# Antibody Fv design against a bacterial PRC-barrel domain-containing protein

Target sequence: MRISDLREKEVINCRDCKRLGYVCDIEFDICTGCITHIIVPGPCKIFGILGRDQEYVISCCHIKQIGPDIILVDVDAEKCLVKCE

Starting Fv, numbered sequentially along each chain: VH: EVHLVESGGGLVQPGRSLRLSCAASGFTDDIYRYHWVRQAPGKGLEWVSDIRGDGGSTGYADSVKGRFTVSRDNAKNSLYLQMNSLRGEDTAIYYCAKREQPPGGPGERVLAVWGQGTTVTVSS VL: DIQMTQSPILLSASVGDRVTITCRASQSINNELNWYQQRTNGSPRLLIYAASNLQSGVPSRFSGSGSGTDFTLTINSLQPDDEADYYCQQDYSTSSVTFGAGTRLEIK

Structure prediction before any mutation:
Amino acid sequence: MRISDLREKEVINCRDCKRLGYVCDIEFDICTGCITHIIVPGPCKIFGILGRDQEYVISCCHIKQIGPDIILVDVDAEKCLVKCE
Amino acid sequence: EVHLVESGGGLVQPGRSLRLSCAASGFTDDIYRYHWVRQAPGKGLEWVSDIRGDGGSTGYADSVKGRFTVSRDNAKNSLYLQMNSLRGEDTAIYYCAKREQPPGGPGERVLAVWGQGTTVTVSS
Amino acid sequence: DIQMTQSPILLSASVGDRVTITCRASQSINNELNWYQQRTNGSPRLLIYAASNLQSGVPSRFSGSGSGTDFTLTINSLQPDDEADYYCQQDYSTSSVTFGAGTRLEIK
Repeated sequence: MRISDLREKEVINCRDCKRLGYVCDIEFDICTGCITHIIVPGPCKIFGILGRDQEYVISCCHIKQIGPDIILVDVDAEKCLVKCE
Repeated sequence: EVHLVESGGGLVQPGRSLRLSCAASGFTDDIYRYHWVRQAPGKGLEWVSDIRGDGGSTGYADSVKGRFTVSRDNAKNSLYLQMNSLRGEDTAIYYCAKREQPPGGPGERVLAVWGQGTTVTVSS
Repeated sequence: DIQMTQSPILLSASVGDRVTITCRASQSINNELNWYQQRTNGSPRLLIYAASNLQSGVPSRFSGSGSGTDFTLTINSLQPDDEADYYCQQDYSTSSVTFGAGTRLEIK
């Protein structure tokens, strides 16, 4: 599997049955080479507020299944939401 | 960094009401949750209520549903717990706590910031 | 609701000992379990988050392990300042936050 393949997959949260969006990035540990998190763009707060975006940072420990088109996760989405720098 | 200071505790008769306040200082934002957690004398920690920083979502423990109301005033950067129909079993130290992203952590918010607590005594 | 069963209720040990405290959830909570320390007359202090991650400023003699339903807090080389109550807390449920009943750690 290539990292570009992940970007084609929609992340679905089974805890609340909501679509979180598509993977846009990953975090990994360069020393071990292990992917630690997948990153999904978060919702926009208000149109017209400039500068800050939000993203879901989801630990790979919470991935339940990776399918051809879907990544199934089990998270509290609100706890995973962080502000981008 | 965020600092939390609770106030409004005191001695009150059963059936009466009391309002607790939690003043937050430092950087805050509207997506982090604030919590009330209480501790009866000699007992463990009991979650009471939470509210999202923008006030858009609230939660309550079954033991306080219908009697307690949590609210937030973003302009004053303050959290409130309105406690009605107080009972003896509501006697406790009430802590305010806030979720924060841990430094270098997995990105999930945890209850990392705690106030000093305010004491509520419900007694005849 | 998710119930948290914590044991032992009371633990007595000597400086330099290694102690363990266990916490069991009534259902799988993945790794979404936190550990807190509360000294006498003090506020709760986060020690471990997400089962095994050490909070900033917490001594490395504290460690956590487990996933699913069974979790352990370990204190290596016990120090006098570790005398406190210890609580586990499940962070899985969005509708409530549940604490274990607590473990009192006493230093002989």

All structures and binding effects described here are computed predictions rather than measurements.

## Heavy-chain loops near target H37 and L81

Trial 1 makes the heavy-chain replacements P106N and E108W, both in CDR-H3. Once they are introduced, the predicted interaction with the target weakens sharply. In the parent, meaning the best design so far, P106 rests against target H37 and hydrogen-bonds to it through the backbone, while E108 only grazes target H62 and K79. The variant cannot be placed reliably on the target. Losing proline's rigidity or adding a bulky tryptophan may disturb the loop.

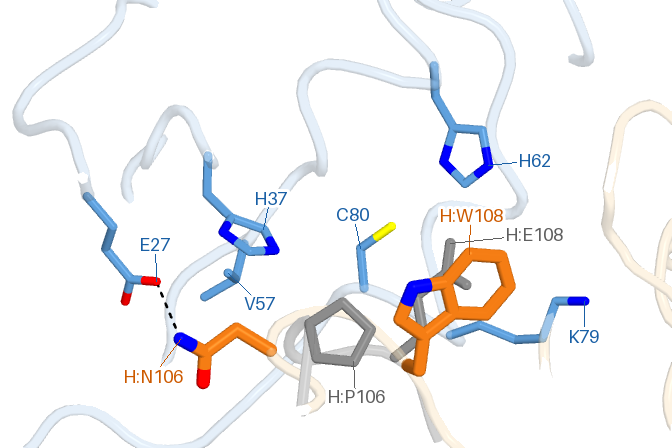
Heavy-chain P106N and E108W near target H37, H62 and K79, with old side chains in gray, new ones in orange and target residues in blue. Each close-up shows one of several predicted models, with close polar atoms joined by dashes; a bond that most other predictions lack is treated as absent in the text.

Trial 2 pairs heavy-chain I31N, in CDR-H1, with heavy-chain P106N. This variant's predicted affinity decreases. The parent's I31 lies against target Q54 and L81, and a polar asparagine is probably a poorer neighbor for leucine. The new contacts are uncertain, however, and P106N could equally be responsible.

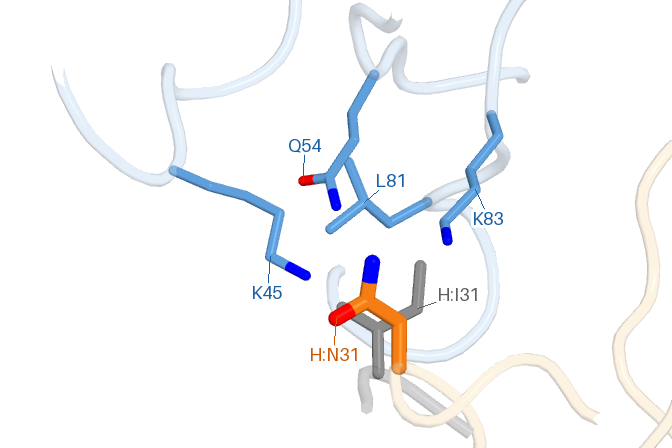
Heavy-chain I31N, laid onto the parent's pose, near target Q54, L81 and K83.

## CDR-H1 and the third loop of each chain

Trial 3 combines heavy-chain I31A with light-chain T94S, in CDR-L3. Modelled binding remains comparable, and the parent is kept. Alanine gives up the contacts with target Q54 and L81, and heavy-chain D30 loses its salt bridge to target K45. Meanwhile, serine forms backbone and side-chain hydrogen bonds to target D76, where threonine simply packed. The gains and losses may cancel.

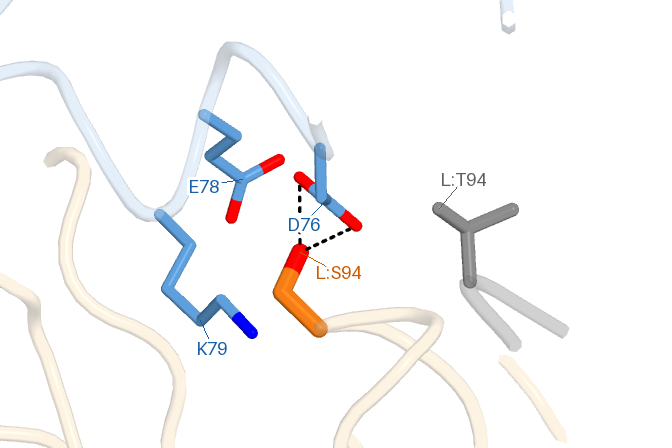
Light-chain T94S near target D76, E78 and K79, with the parent laid onto the new pose.

Trial 4 introduces heavy-chain F27V and light-chain Y92H. Predicted binding strength seems lower than for the parent. F27 has no lasting contact with the target, whereas Y92 lies against target R15, binds it through a backbone hydrogen bond, and also hydrogen-bonds to target D74. No dependable pose emerges, but histidine's smaller, more polar ring may offer the arginine a poorer surface.

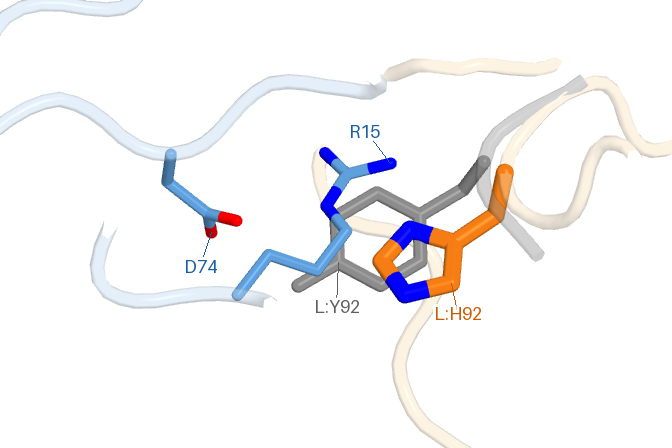
Light-chain Y92H beside target R15 and D74.

In trial 5, heavy-chain D29Y and R99E yield a binder expected to grip the target less firmly than the parent. D29 packs against target K83 and forms a salt bridge that tyrosine cannot reproduce. R99 only brushes target K79. An acid near that lysine might seem attractive, but any benefit fails to carry the pair, and the variant's contacts are unresolved.

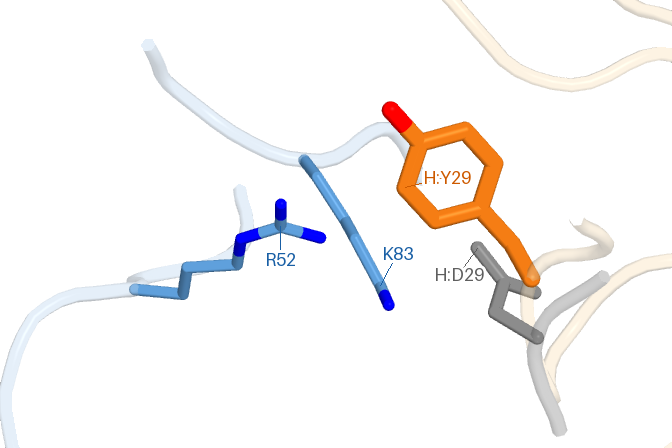
Heavy-chain D29Y, laid onto the parent's pose, near target R52 and K83.

Trial 6 makes heavy-chain P102I and E108V. With both in place, the computed interaction weakens. In the parent, P102 makes no consistent contact and E108 only skims the target, so the contacts do not explain the result. The variant has no trustworthy pose, though a change in CDR-H3 shape after the loss of proline is one possibility.

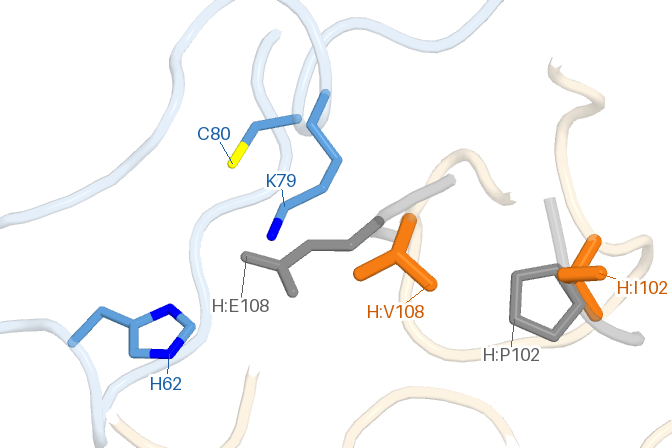
Heavy-chain E108V and P102I near target H62, K79 and C80.

## Light-chain residues facing target R15

Trial 7 brings together light-chain E32M, in CDR-L1, and light-chain Y92T. The variant's predicted affinity falls steeply. E32 forms salt bridges with target R15 and K79 and leans on target H62. Methionine removes that charge, while threonine removes the ring that covers R15. The new arrangement is uncertain, but depriving the arginine of both partners plausibly accounts for the loss.

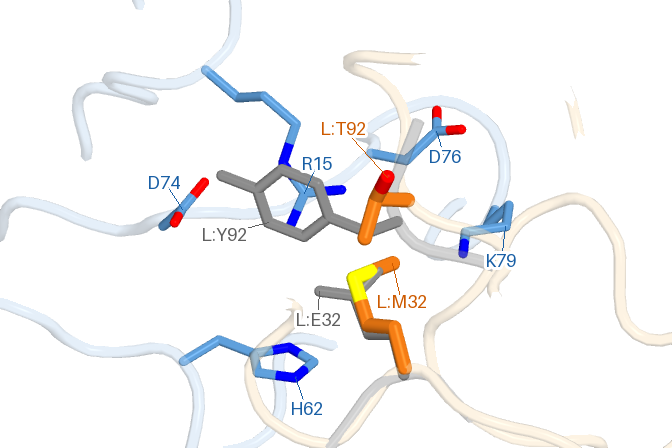
Light-chain E32M and Y92T, laid onto the parent's pose, near target R15, H62, D74 and K79.

Trial 8 makes light-chain Y92I and T94K. Modelled binding deteriorates greatly, leaving no reliable pose. Isoleucine is hydrophobic but lacks the flat face that tyrosine presents to target R15. Lysine could in principle pair with target D76, yet it may be too long for threonine's place or be repelled by nearby target K79.

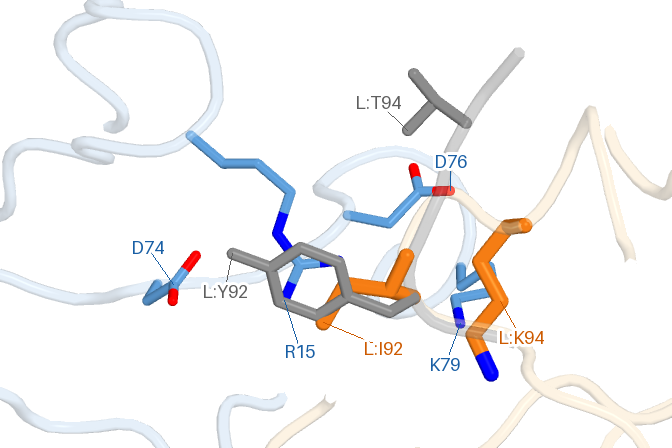
Light-chain T94K and Y92I, laid onto the parent's pose, near target R15, D74, D76 and K79.

Trial 9 combines heavy-chain E108V with light-chain Y92F. Predicted binding strength seems higher than for the parent, and both replacements are carried forward. Phenylalanine retains the packing and backbone hydrogen bond with target R15, losing the bond to target D74. V108 only grazes target K79.

The pose also shifts. Heavy-chain P106 trades packing against target H37 for C80 and V82, and heavy-chain G107 gains a hydrogen bond between its backbone and that of target K79. Heavy-chain D29 and I31 stop packing against target K83 and Q54, respectively. The ring at light-chain 92 appears to matter more than its hydroxyl, although neither replacement can be credited alone.

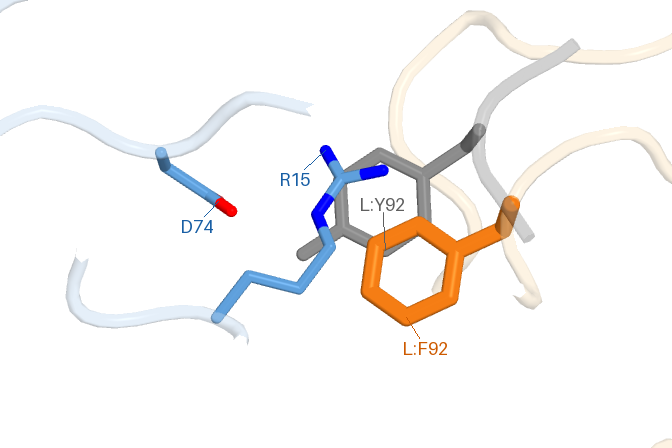
Light-chain Y92F beside target R15 and D74.

## The CDR-H3 tip along target K79 to V82

In trial 10, heavy-chain D29N and P106Q yield a binder predicted to hold the target far less firmly than the parent. Asparagine removes the charge behind the salt bridge to target K83. Glutamine puts a flexible, polar side chain where proline nestles against target V57, C80 and V82. Either could be costly, and the variant's pose is too uncertain to say more.

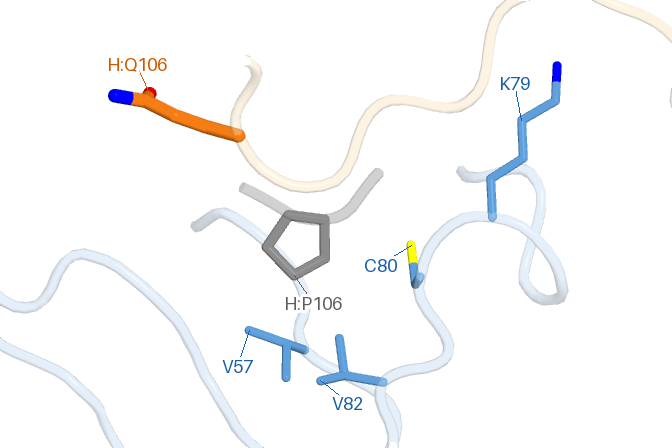
Heavy-chain P106Q, laid onto the parent's pose, near target V57, C80 and V82.

Trial 11 pairs heavy-chain G107P with the light-chain reversion F92Y. Once these are introduced, the modelled interaction weakens severely, with no clear bound arrangement. In the parent, G107 bonds backbone to backbone with target K79. Proline lacks an amide hydrogen and restricts the backbone, making it the likelier cause, since tyrosine already makes phenylalanine's contacts with target R15 in the starting design. The reversion may still contribute.

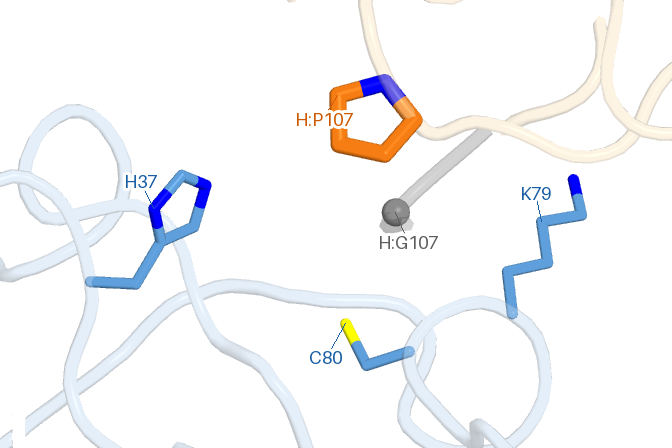
Heavy-chain G107P, laid onto the parent's pose, near target H37, K79 and C80.

## Around target H62 and the E78 to C80 helix

Trial 12 makes light-chain N31G and E32D. The variant's computed affinity decreases greatly. In this parent, N31 has no persistent contact and E32 forms a salt bridge with target R15. Aspartate keeps the charge but may be too short to reach, while glycine may loosen CDR-L1. There is no reliable pose against which to check either idea.

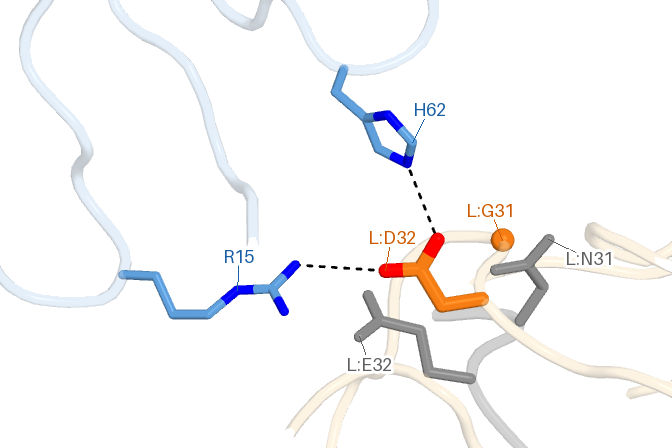
Light-chain E32D and N31G near target R15 and H62.

Trial 13 combines heavy-chain R109Q with light-chain T94S. Predicted binding improves, and this variant becomes the parent. Arginine hydrogen-bonds to the backbones of target E78 and L81 and lies against target K79. Glutamine keeps the E78 bond and the K79 packing, and may help by removing a positive charge beside the lysine. S94 only brushes target D76 and K79 here, whereas threonine packed against D76.

Elsewhere, heavy-chain D29, heavy-chain Q101 and light-chain E32 gain packing against target K83, V82 and H62, respectively. Heavy-chain P106 and G107 lose the contacts they acquired in trial 9. The two replacements' contributions cannot be separated.

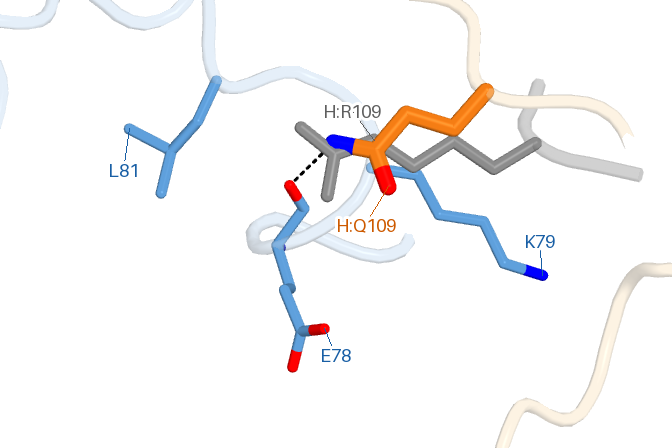
Heavy-chain R109Q beside target E78, K79 and L81.

Trial 14 introduces heavy-chain G105R and light-chain N30I. Computed binding strength seems level with the parent, so neither is retained. Heavy-chain position 105 does not engage the target with either residue. Isoleucine exchanges a hydrogen bond to target D74 for packing against C61, H62 and D74. Heavy-chain P106 regains target V82 and light-chain E32 hydrogen-bonds to target H62, but heavy-chain D29 and D30 lose their salt bridges to target K83 and K45, perhaps offsetting those gains.

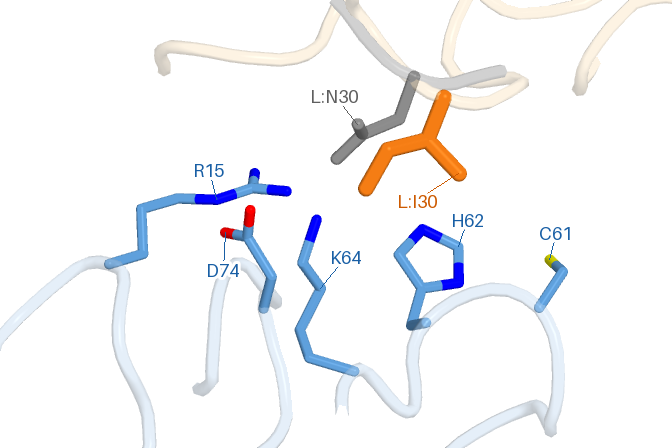
Light-chain N30I near target C61, H62 and D74.

In trial 15, light-chain N31D and S93Y yield a binder expected to grip the target more firmly than the parent, and both are carried forward. N31 only skims target C61 and H62, whereas aspartate hydrogen-bonds to H62. S93 has no stable contact, whereas tyrosine settles against target R15, giving it a second aromatic neighbor.

Light-chain E32 also recovers its salt bridge to target K79, and heavy-chain R52 and light-chain S94 pack against target E78. Some packing against target V57, H62 and V82 is lost. Both replacements add plausible interactions, so the benefit may be shared.

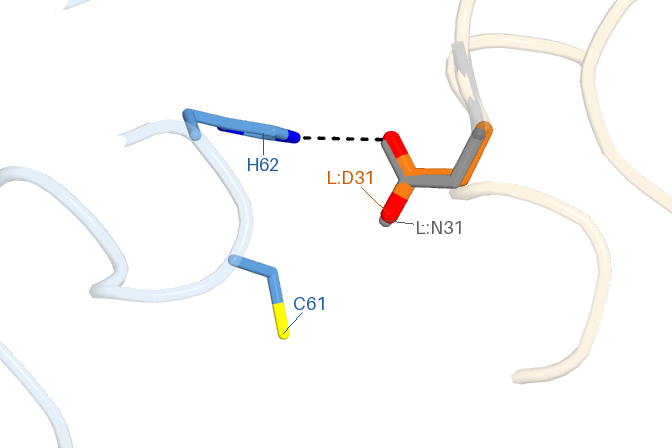
Light-chain N31D beside target C61 and H62.

Trial 16 makes light-chain D31F and S94P. With these introduced, the predicted interaction weakens sharply and the binder's placement becomes uncertain. Phenylalanine cannot reproduce the hydrogen bond to target H62. In this parent, S94 bonds to target D76 through both backbone and side chain and sits against target E78 and K79. Proline has neither a hydroxyl nor an amide hydrogen, so it probably disrupts that arrangement.

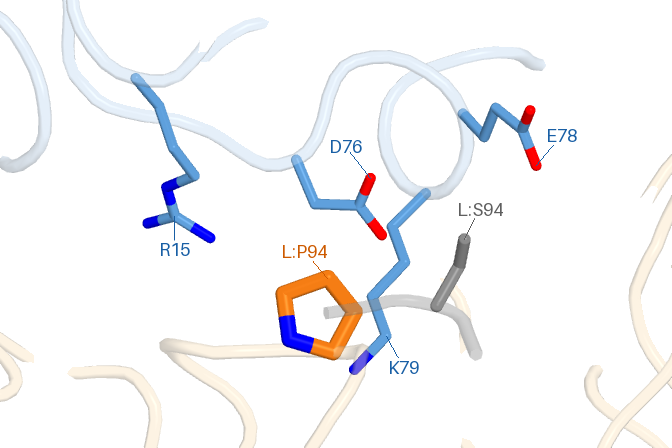
Light-chain S94P near target D76, E78 and K79.

Trial 17 makes heavy-chain P106G and Q109A. The variant's predicted affinity is maintained, and the parent stays. Proline only grazes target E27, H37 and V57, while glycine makes a backbone hydrogen bond to H37. Alanine loses glutamine's bonds to the backbones of target E78 and L81, but still touches K79 and adds a backbone bond to it.

Heavy-chain Y32 and Q101 pick up hydrogen bonds to the target backbone at L81 and K79, while losses include the salt bridge from heavy-chain R52 to target E78. The heavy-chain loops appear able to engage this stretch in more than one way.

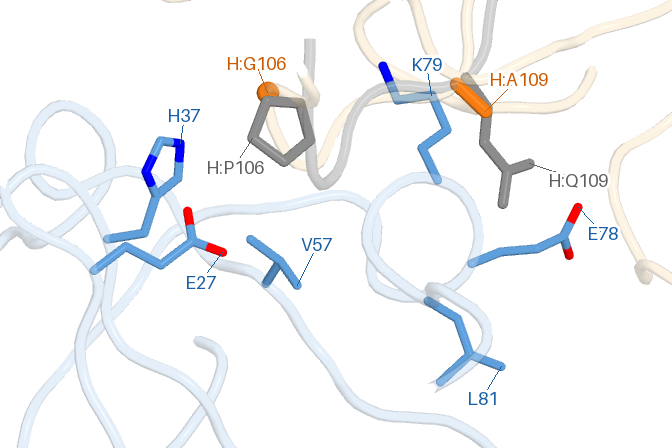
Heavy-chain Q109A and P106G near target H37, E78, K79 and L81.

## The whole interface

The best design overall comes from trial 15. It carries heavy-chain E108V and R109Q with light-chain N31D, Y92F, S93Y and T94S. Its predicted binding is far better than that of the starting Fv, and its interface is modelled with moderate confidence.

Final Fv: VH: EVHLVESGGGLVQPGRSLRLSCAASGFTDDIYRYHWVRQAPGKGLEWVSDIRGDGGSTGYADSVKGRFTVSRDNAKNSLYLQMNSLRGEDTAIYYCAKREQPPGGPGVQVLAVWGQGTTVTVSS VL: DIQMTQSPILLSASVGDRVTITCRASQSINDELNWYQQRTNGSPRLLIYAASNLQSGVPSRFSGSGSGTDFTLTINSLQPDDEADYYCQQDFYSSSVTFGAGTRLEIK

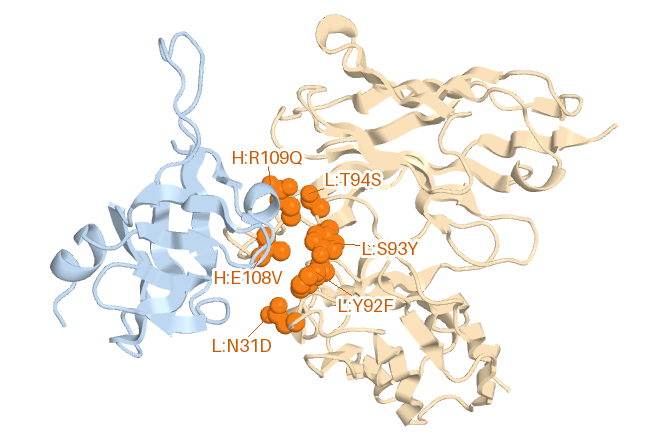
The final complex, with the target in pale blue, the binder in pale orange and the side chains that differ from the start as orange spheres.

The predictions favor aromatic and acidic partners for target R15 and K79. Light-chain F92 and Y93 lie against R15, light-chain E32 bridges both basic residues, and light-chain D91 pairs with K79. Around them, small hydrogen-bonding side chains fit well: light-chain D31 at target H62, S94 at target D76 and N30 at target D74, although position 30 also seems to accept isoleucine.

On the heavy-chain side, the favored design matches charges, with R33 and R52 meeting target E78, and D29 meeting target K83 and the target's own R52. Hydrophobic heavy-chain I31 covers target L81 to K83. Heavy-chain position 109 suits a neutral residue beside target K79, either glutamine or, alongside P106G, alanine.

The predictions disfavor variants that put histidine, threonine or isoleucine at light-chain 92, shorten or neutralize light-chain E32, or remove the charge of heavy-chain D29. The same holds for lysine or proline at light-chain 94, proline at heavy-chain 107, and asparagine or glutamine at heavy-chain 106. Because every trial changes two residues, each of these single-position preferences remains an inference.